User: The target is a GNAT family N-acetyltransferase from Limosilactobacillus, or possibly one domain of it, and the binder is a 68-residue minibinder.

Target sequence: MDHKITIIPTSQITHQHMALYLTADPEEAVVNKYLPRCAAFELRIAHELAGVILLEPLDYQQIEIKNIAVAAHFQGHGYGKALVQFAKRYARLHQATSLVVGTGSTSVEPLLLYQKCGFRPYQIDQDFFTRNYHQPIYEHGIRLRDMIRLVVHLQ

Starting design: MTEEEKRKFFETMDAALAFILAQDYEELSDEELDELIDEAVRKVAPEEDFEFYLKRLKKAFREERKEQ

Computed backbone of the complex, before any changes:
């Protein structure tokens, strides 16, 4: 029997939730700054916490995905896509007209995921990670400096 | 809208949606869903704004069901 995929509001942020947030965004001080502004949701598989997503309203027409993560042993099953599709649905119910996300210019898998979900790049925020983080971040042997911002319009 | 009015709108919409989305609302009849939306709005919105939020949320969920 296949397990039901359930995406529900997070009622309480636990250490397990924070650990997942930090796999996507490694500096806890940064996560703690935006977390109170976000609506929090989680994906559960057979009652296990498999994924998280944080959604921040930016104005009444736009919502941002601030954090998205799938636990390592649940990766490779399309759960990241499920969380992004949930974000689109949430944004439509909130009556937003667009959903935006920023990810690192070296973050290959997130860049592919968002574009497969209909997002398109629209801006490069140069030096975002060097301005806003205390520790350097490296991906694929490259120091992460720049954020690529992507948008999908919801009609 | 003032900045304060926008913030209140977002907080109210987020709270109402969190309440509704915590339920297995997709299995509900249209009547049952309307009752759930009524309950959500009564919990999170000032009474003077009930009709505004009820109209918006019921429209949003009906549109979602049509697109399914």
């Amino acid at each position: 029997m296949d397990h039901k995929i359930t995406i529900i509001p997070t009622s309480q942020i636990t250490h397990q939730h924070m650990a997942l947030y930090l796999t996507a965004d490694p500096e806890e001080a940064v996560v703690n700054k935006y977390l109170p502004r976000c609506a929090a949701f989680e994906l559960r598989i057979a009652h296990e916490l498999a994924g998280v997503i944080l959604l921040e309203p930016l104005d009444y027409q736009q919502i941002e995905i601030k954090n998205i993560a799938v636990a390592a042993h649940f990766q490779g099953h399309g759960y990241g896509k499920a969380l992004v599709q949930f974000a689109k649905r949430y944004a439509r119910l909130h009556q937003a007209t667009s959903l935006v996300v920023g990810t690192g210019s070296t973050s290959v898998e997130p860049l592919l995921l968002y574009q497969k979900c209909g997002f398109r790049p629209y801006q490069i925020d140069q030096d975002f990670f060097t301005r806003n983080y205390h520790q350097p971040i490296y991906e694929h042997g490259i120091r992460l400096r720049d954020m690529i911002r992507l948008v999908v319009h919801l009609q | 809208m003032t900045e304060e009015e926008k913030r209140k709108f977002f907080e109210t919409m987020d709270a109402a949606l969190a309440f509704i989305l915590a339920q297995d609302y997709e299995e509900l009849s249209d009547e049952e869903l309307d009752e759930l939306i009524d309950e959500a709005v009564r919990k999170v919105a000032p009474e003077e704004d009930f009709e505004f939020y009820l109209k918006r949320l019921k429209k949003a969920f009906r549109e979602e069901r049509k697109e399914q």

How does this design sit on the target?

Advisor: Mainly through its first and third helices. On helix 1, F9 and F10 rest against the target's Y60, with F10 also reaching P57, D59 and H94. Binder D14 hydrogen-bonds to the target's Y90 and H94, L17 lies beside it, and L21 sits among the target's P9, F41, F86 and Y90. In the following loop, D24 and E26 form salt bridges with the target's K4 and R89, respectively.

On helix 3, R56 hydrogen-bonds to the target's Q95, while A60, F61 and E64 gather around its L93. Binder E64 also pairs with the target's R89.

All these structures, and every effect on binding, come from computation rather than measurement.

User: Does a candidate with E63K and E64V retain, exceed or fall short of the starting design's binding?

Advisor: It is predicted to exceed it by far, and becomes the parent. On helix 3, V64 gives up the salt bridge to the target's R89 and packs against R92 and L93. K63 grazes the target's Q155, where E63 has no lasting contact, and binder E67 gains a salt bridge to R92. A compact nonpolar group plausibly suits the patch around L93, though the substitutions share the credit.

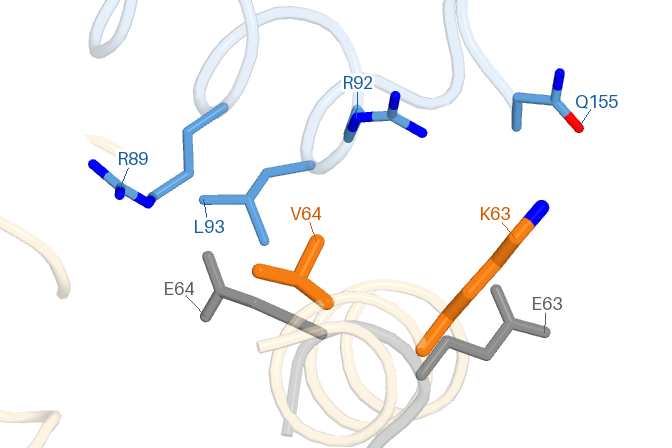
E64V and E63K by the target's R89, R92, L93 and Q155, with old side chains gray, new ones orange and target residues blue. These views use one predicted model apiece and draw its polar contacts as dashes; a bond that most other predictions lack is treated as absent in the text.

User: Would a candidate with F9Q and A18G be expected to bind less well than the parent?

Advisor: No, comparable binding is predicted, and the parent stays. On helix 1, Q9 loses the phenylalanine's contact with the target's Y60, and G18 only brushes the target's P9. Neither original side chain seems essential.

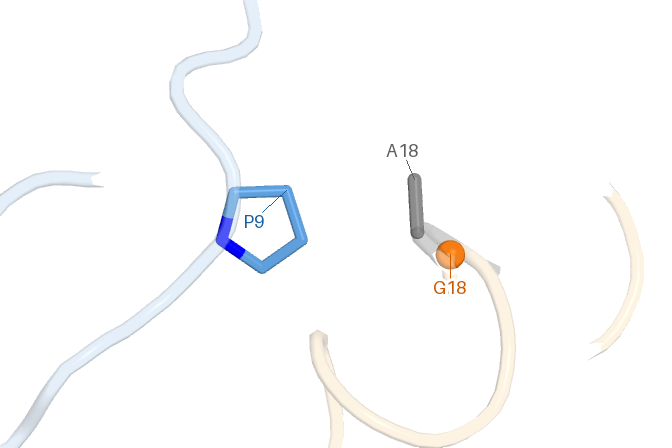
A18G beside the target's P9.

User: Are F9M and L21F together an improvement or a regression?

Advisor: A predicted improvement, and both carry forward. F21 keeps the leucine's contacts with the target's P9, F41, F86 and Y90 and adds L93. M9 has no stable contact, while binder F10 shifts toward the target's I63 and H94. A larger ring filling an aromatic-rich pocket is a likely explanation, but L21F is not tested alone.

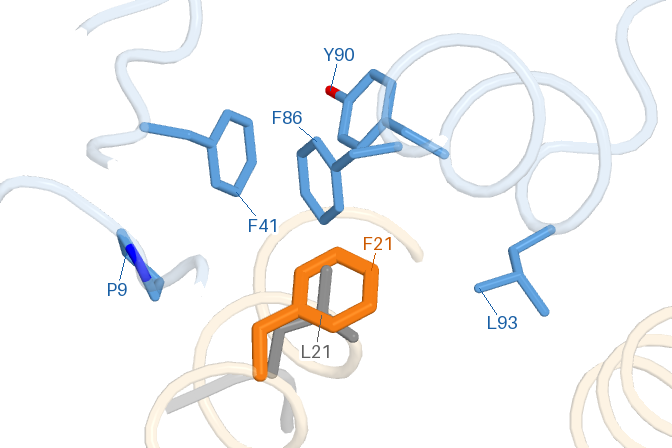
L21F among the target's P9, F41, F86, Y90 and L93.

User: How does a candidate with A22S and Q68E compare with that parent?

Advisor: Its predicted binding exceeds the parent's, so it takes over. At the binder's C-terminus, E68 turns a glancing contact with the target's R89 into a salt bridge. Position 22 skims the target's P9 as either residue. The new charge pair may explain the gain, although a contribution from the serine cannot be excluded.

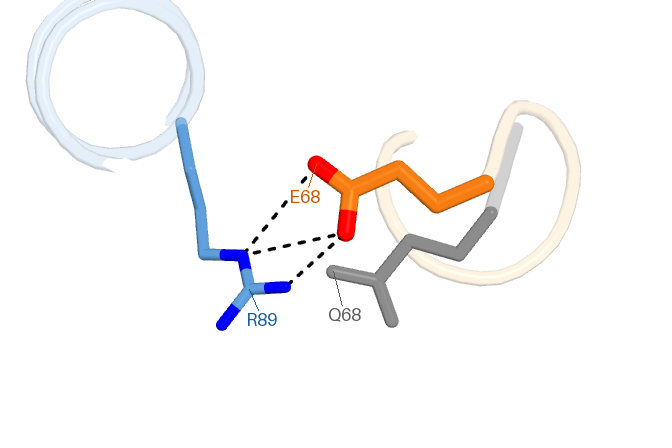
Q68E beside the target's R89.

User: Should one expect D14E with R56A to bind less well?

Advisor: Yes, its predicted binding is far weaker. E14 still hydrogen-bonds to the target's Y90 and H94 but no longer packs against H94. A56 cannot make the arginine's hydrogen bond to the target's Q95. A hydrogen bond that the parent makes from its loop residue Y25 to the target's R89 also disappears. Either substitution could be responsible.

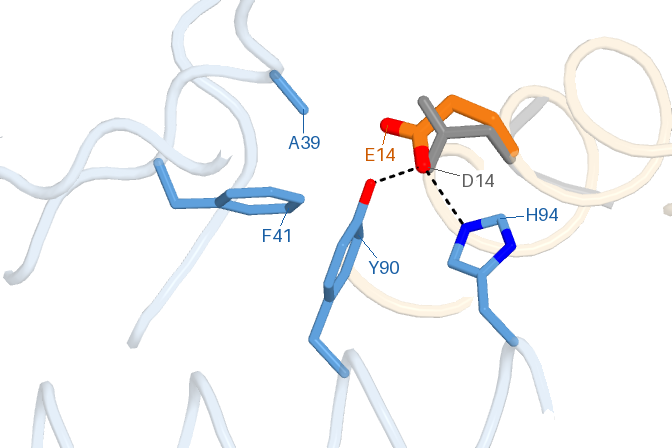
D14E near the target's A39, F41, Y90 and H94.

User: Is R56S with V64T a step forward or back?

Advisor: A large step back, as modelled. S56 seems too short to bond with the target's Q95. Where V64 touches the target's R89, R92 and L93, T64 keeps only R89, and binder Y25 loses its hydrogen bond. Threonine has nearly valine's shape, so its hydroxyl may be unwelcome on this nonpolar patch.

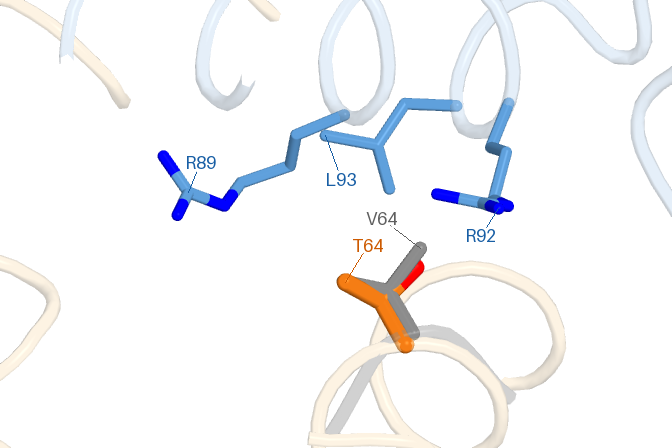
V64T by the target's R89, R92 and L93.

User: Does A18F with F61D match, beat or trail the parent?

Advisor: It trails far behind in predicted binding. F18 gains packing against the target's P9, but binder F21 loses contact with Y90. On helix 3, D61 largely gives up the phenylalanine's hold on the target's L93. Crowding near the pocket and a charge beside a leucine are both plausible costs.

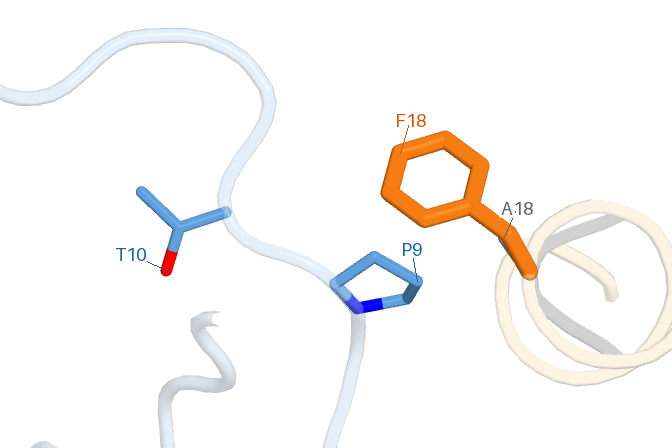
A18F beside the target's P9 and T10.

User: Would K6R and F10W be expected to weaken binding?

Advisor: No, it is expected to stay about level, so neither is adopted. On helix 1, R6 leans on the target's Y60 as the lysine does. W10 keeps the phenylalanine's contacts with the target's P57, I63 and H94 and adds Y60, which binder E3 also reaches. A bigger ring appears to fit, without evident benefit.

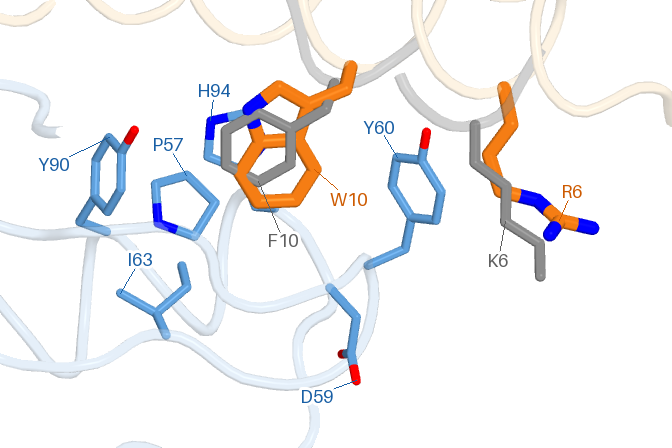
F10W and K6R near the target's P57, D59, Y60, I63, Y90 and H94.

User: Do F21Y and V64Y make an improvement or a regression?

Advisor: A large predicted regression. The complex cannot be placed with confidence, so the new contacts are unknown. Y21 might push a hydroxyl into the nonpolar pocket, or Y64 might be too bulky for the valine's site by the target's L93, but both ideas are conjecture.

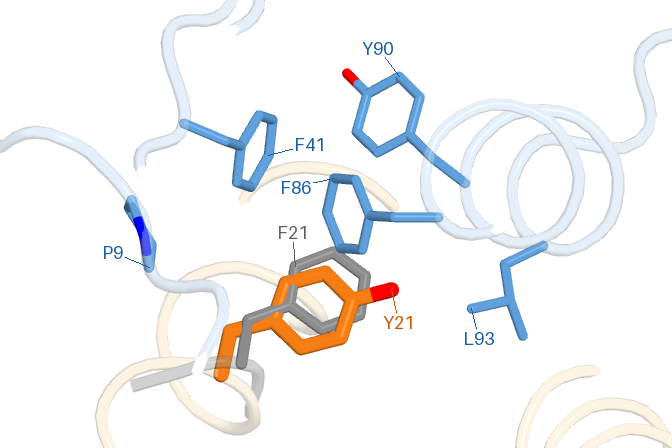
F21Y with the target's P9, F41, F86, Y90 and L93.

User: Does K6Y with E67N retain, exceed or fall short of the parent's binding?

Advisor: It is predicted to retain it, and the parent stands. Y6 leaves the target's Y60 and just grazes Q61. Near the end of helix 3, N67 loses the salt bridge to the target's R92 and brushes Q155. Both original contacts look dispensable.

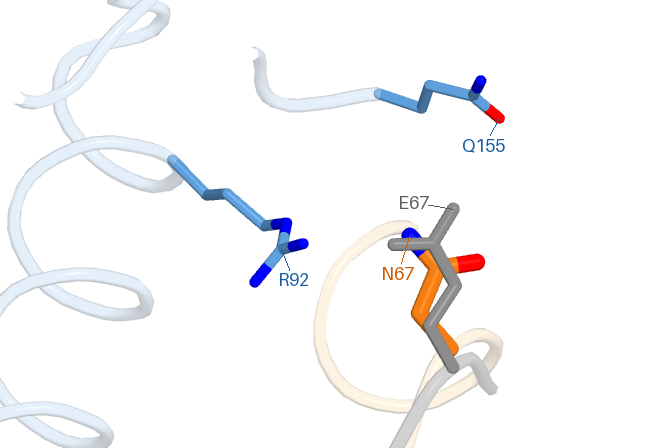
E67N near the target's R92 and Q155.

User: Is a candidate with D14T and R56L expected to bind less well than the parent?

Advisor: Yes, it is predicted to bind much less well. T14 hydrogen-bonds to the target's H94 but no longer to Y90. L56 lies against the target's Q95 without a hydrogen bond, and binder Y25 lets go of R89. Binder M13 and L17 gain some packing, which apparently cannot replace the lost polar contacts.

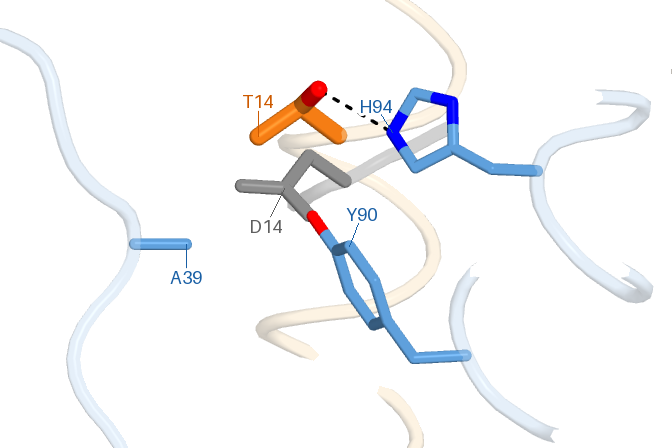
D14T near the target's A39, Y90 and H94.

User: Is L17F with E68D a gain or a loss?

Advisor: A large computed loss. F17 touches the target's L93 and H94, just as the leucine does. D68, one carbon shorter than glutamate, loses the salt bridge to the target's R89, and binder Y25's bond to that arginine goes too. Reach may matter as much as charge here, though the ring could also fit poorly in ways the contacts do not show.

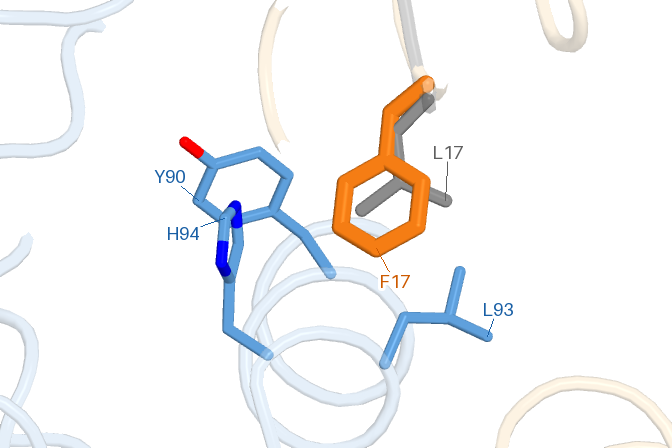
L17F by the target's Y90, L93 and H94.

User: Where does a candidate with E26F and R56V stand against the parent?

Advisor: It is predicted to fall short. In the loop, F26 replaces a salt bridge to the target's R89 with faint contacts to K4 and R89, and binder Y25 loses its bond as well. V56 hardly reaches the target's Q95. Both sites trade polar partners for nonpolar groups that find little to pack against.

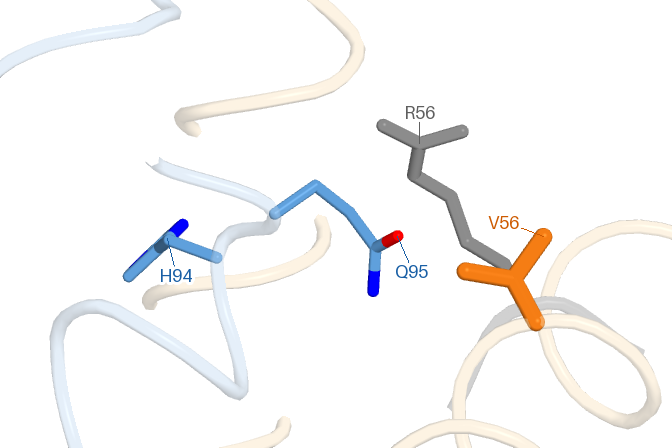
R56V near the target's H94 and Q95.

User: Should D24S and E67K be expected to bind less well?

Advisor: No, similar binding is expected, and the parent is unchanged. S24 drops the salt bridge to the target's K4. K67 packs against the target's R92 and Q155, even though this puts two positive charges close together. These outlying salt bridges seem to matter little, perhaps because water competes for them.

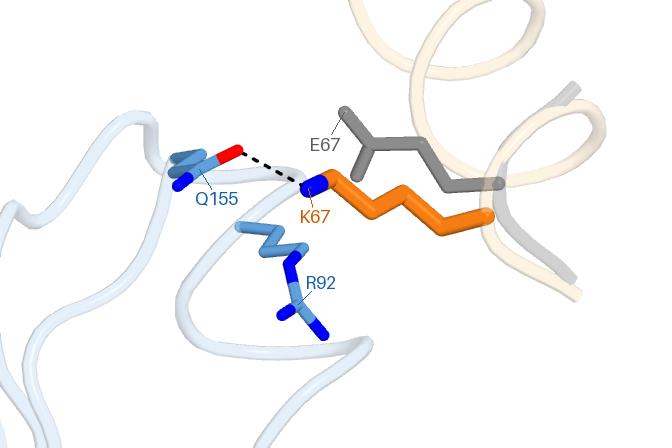
E67K near the target's R92 and Q155.

User: Does K6N with R56I amount to an improvement or a regression?

Advisor: A regression, by prediction. N6 keeps only slight contact with the target's Y60, and I56 packs against the target's Q95 but cannot hydrogen-bond to it. Since other candidates tolerate changes at binder position 6, losing the arginine is the likelier cause.

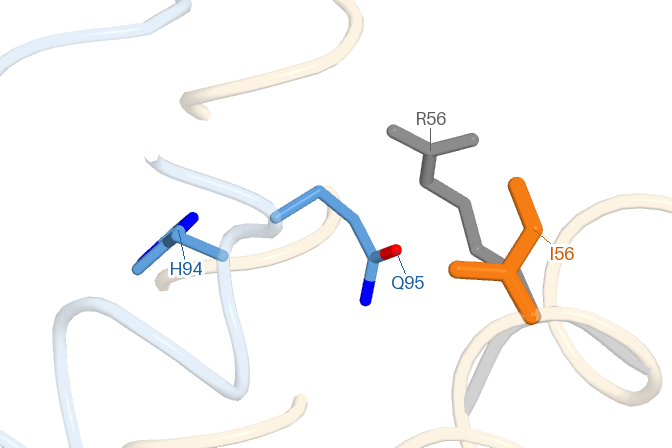
R56I near the target's H94 and Q95.

User: Does D14N with K63E hold, raise or lower binding?

Advisor: It lowers predicted binding. N14 keeps the hydrogen bond to the target's Y90 but only packs against H94. E63 loses the bond that the parent's lysine makes to the backbone of the target's Q155, and binder Y25 releases R89. Asparagine is close to aspartate in shape, so the charge at position 14 may matter, though K63E clouds that reading.

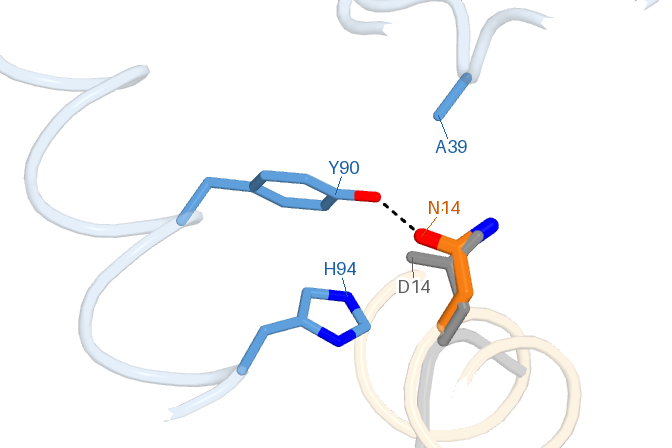
D14N near the target's A39, Y90 and H94.

User: Would one anticipate a drop in predicted binding with K63N and E67W?

Advisor: No, comparable binding is expected, so the parent remains. N63 loses the bond to the target's Q155, while W67 packs against Q155 instead of pairing with R92. Unless the tryptophan compensates, the lysine's bond is minor, which would point toward D14N, or the added negative charge at 63, in the previous candidate.

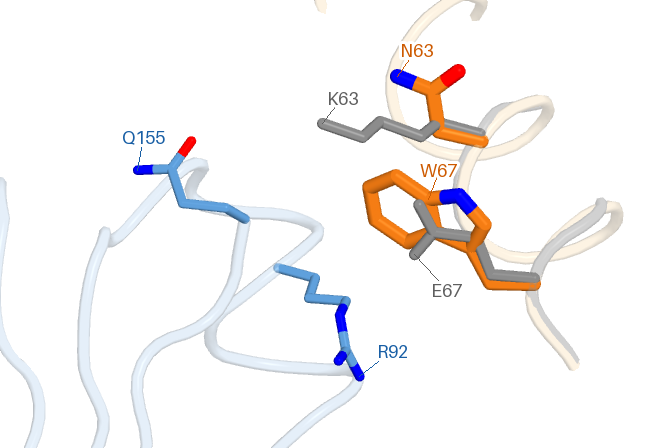
E67W and K63N near the target's R92 and Q155.

User: Is Y25K with F61H better or worse than the parent?

Advisor: Worse, as modelled. K25 makes no lasting contact in place of the tyrosine's bond to the target's R89, and neighboring E26 loses its salt bridge to that arginine. H61 still touches the target's L93, but with a more polar ring. A positive charge near R89 may unsettle the loop, although the two effects cannot be separated.

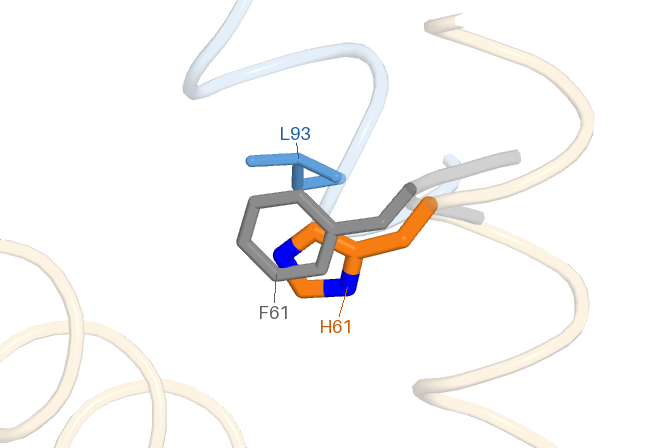
F61H beside the target's L93.

User: Does F10W with D14T retain, exceed or fall short of the parent's binding?

Advisor: It is predicted to fall far short. W10 keeps the contacts with the target's P57, I63 and H94. T14 bonds to H94 but not Y90, and binder Y25 again loses R89. Because F10W is tolerated alongside K6R, D14T is the probable cause.

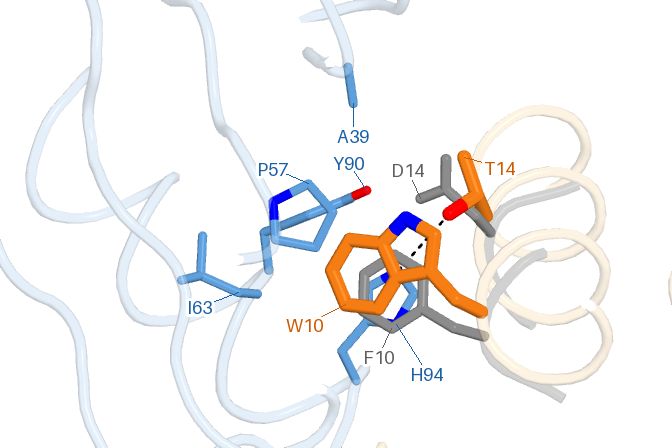
F10W and D14T near the target's A39, P57, I63, Y90 and H94.

User: Which design comes out best overall?

Advisor: The parent carrying F9M, L21F, A22S, E63K, E64V and Q68E. It has a confidently modelled interface and is predicted to bind far better than the starting design.

Final design: MTEEEKRKMFETMDAALAFIFSQDYEELSDEELDELIDEAVRKVAPEEDFEFYLKRLKKAFRKVRKEE

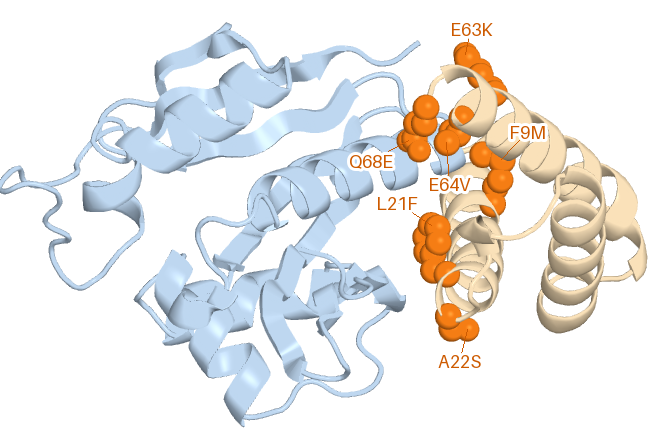
The whole final complex, with the target pale blue, the binder pale orange and side chains that differ from the start as orange spheres.

User: What does this target want from a binder?

Advisor: The predictions favor a nonpolar core with well-placed polar contacts around it, though paired substitutions make each position's role an inference. In the core, they favor phenylalanine at binder position 21, among the target's P9, F41, F86 and Y90, with L17, F61 and a compact V64 around the target's L93. Position 10 accommodates either phenylalanine or tryptophan.

Around that core, they favor binder D14 bridging the target's Y90 and H94, and R56 reaching its Q95. Every candidate that replaces either is predicted to bind less well. The target's R89 appears best served by binder Y25, E26 and E68 together. Binder positions 6, 9, 24 and 67 look forgiving, and 63 accepts asparagine alongside W67.

The predictions argue against polar groups at 61 or 64, tyrosines at 21 and 64 together, and a shorter acid or a positive charge facing the target's R89. Extra bulk at 17 or 18 is also suspect.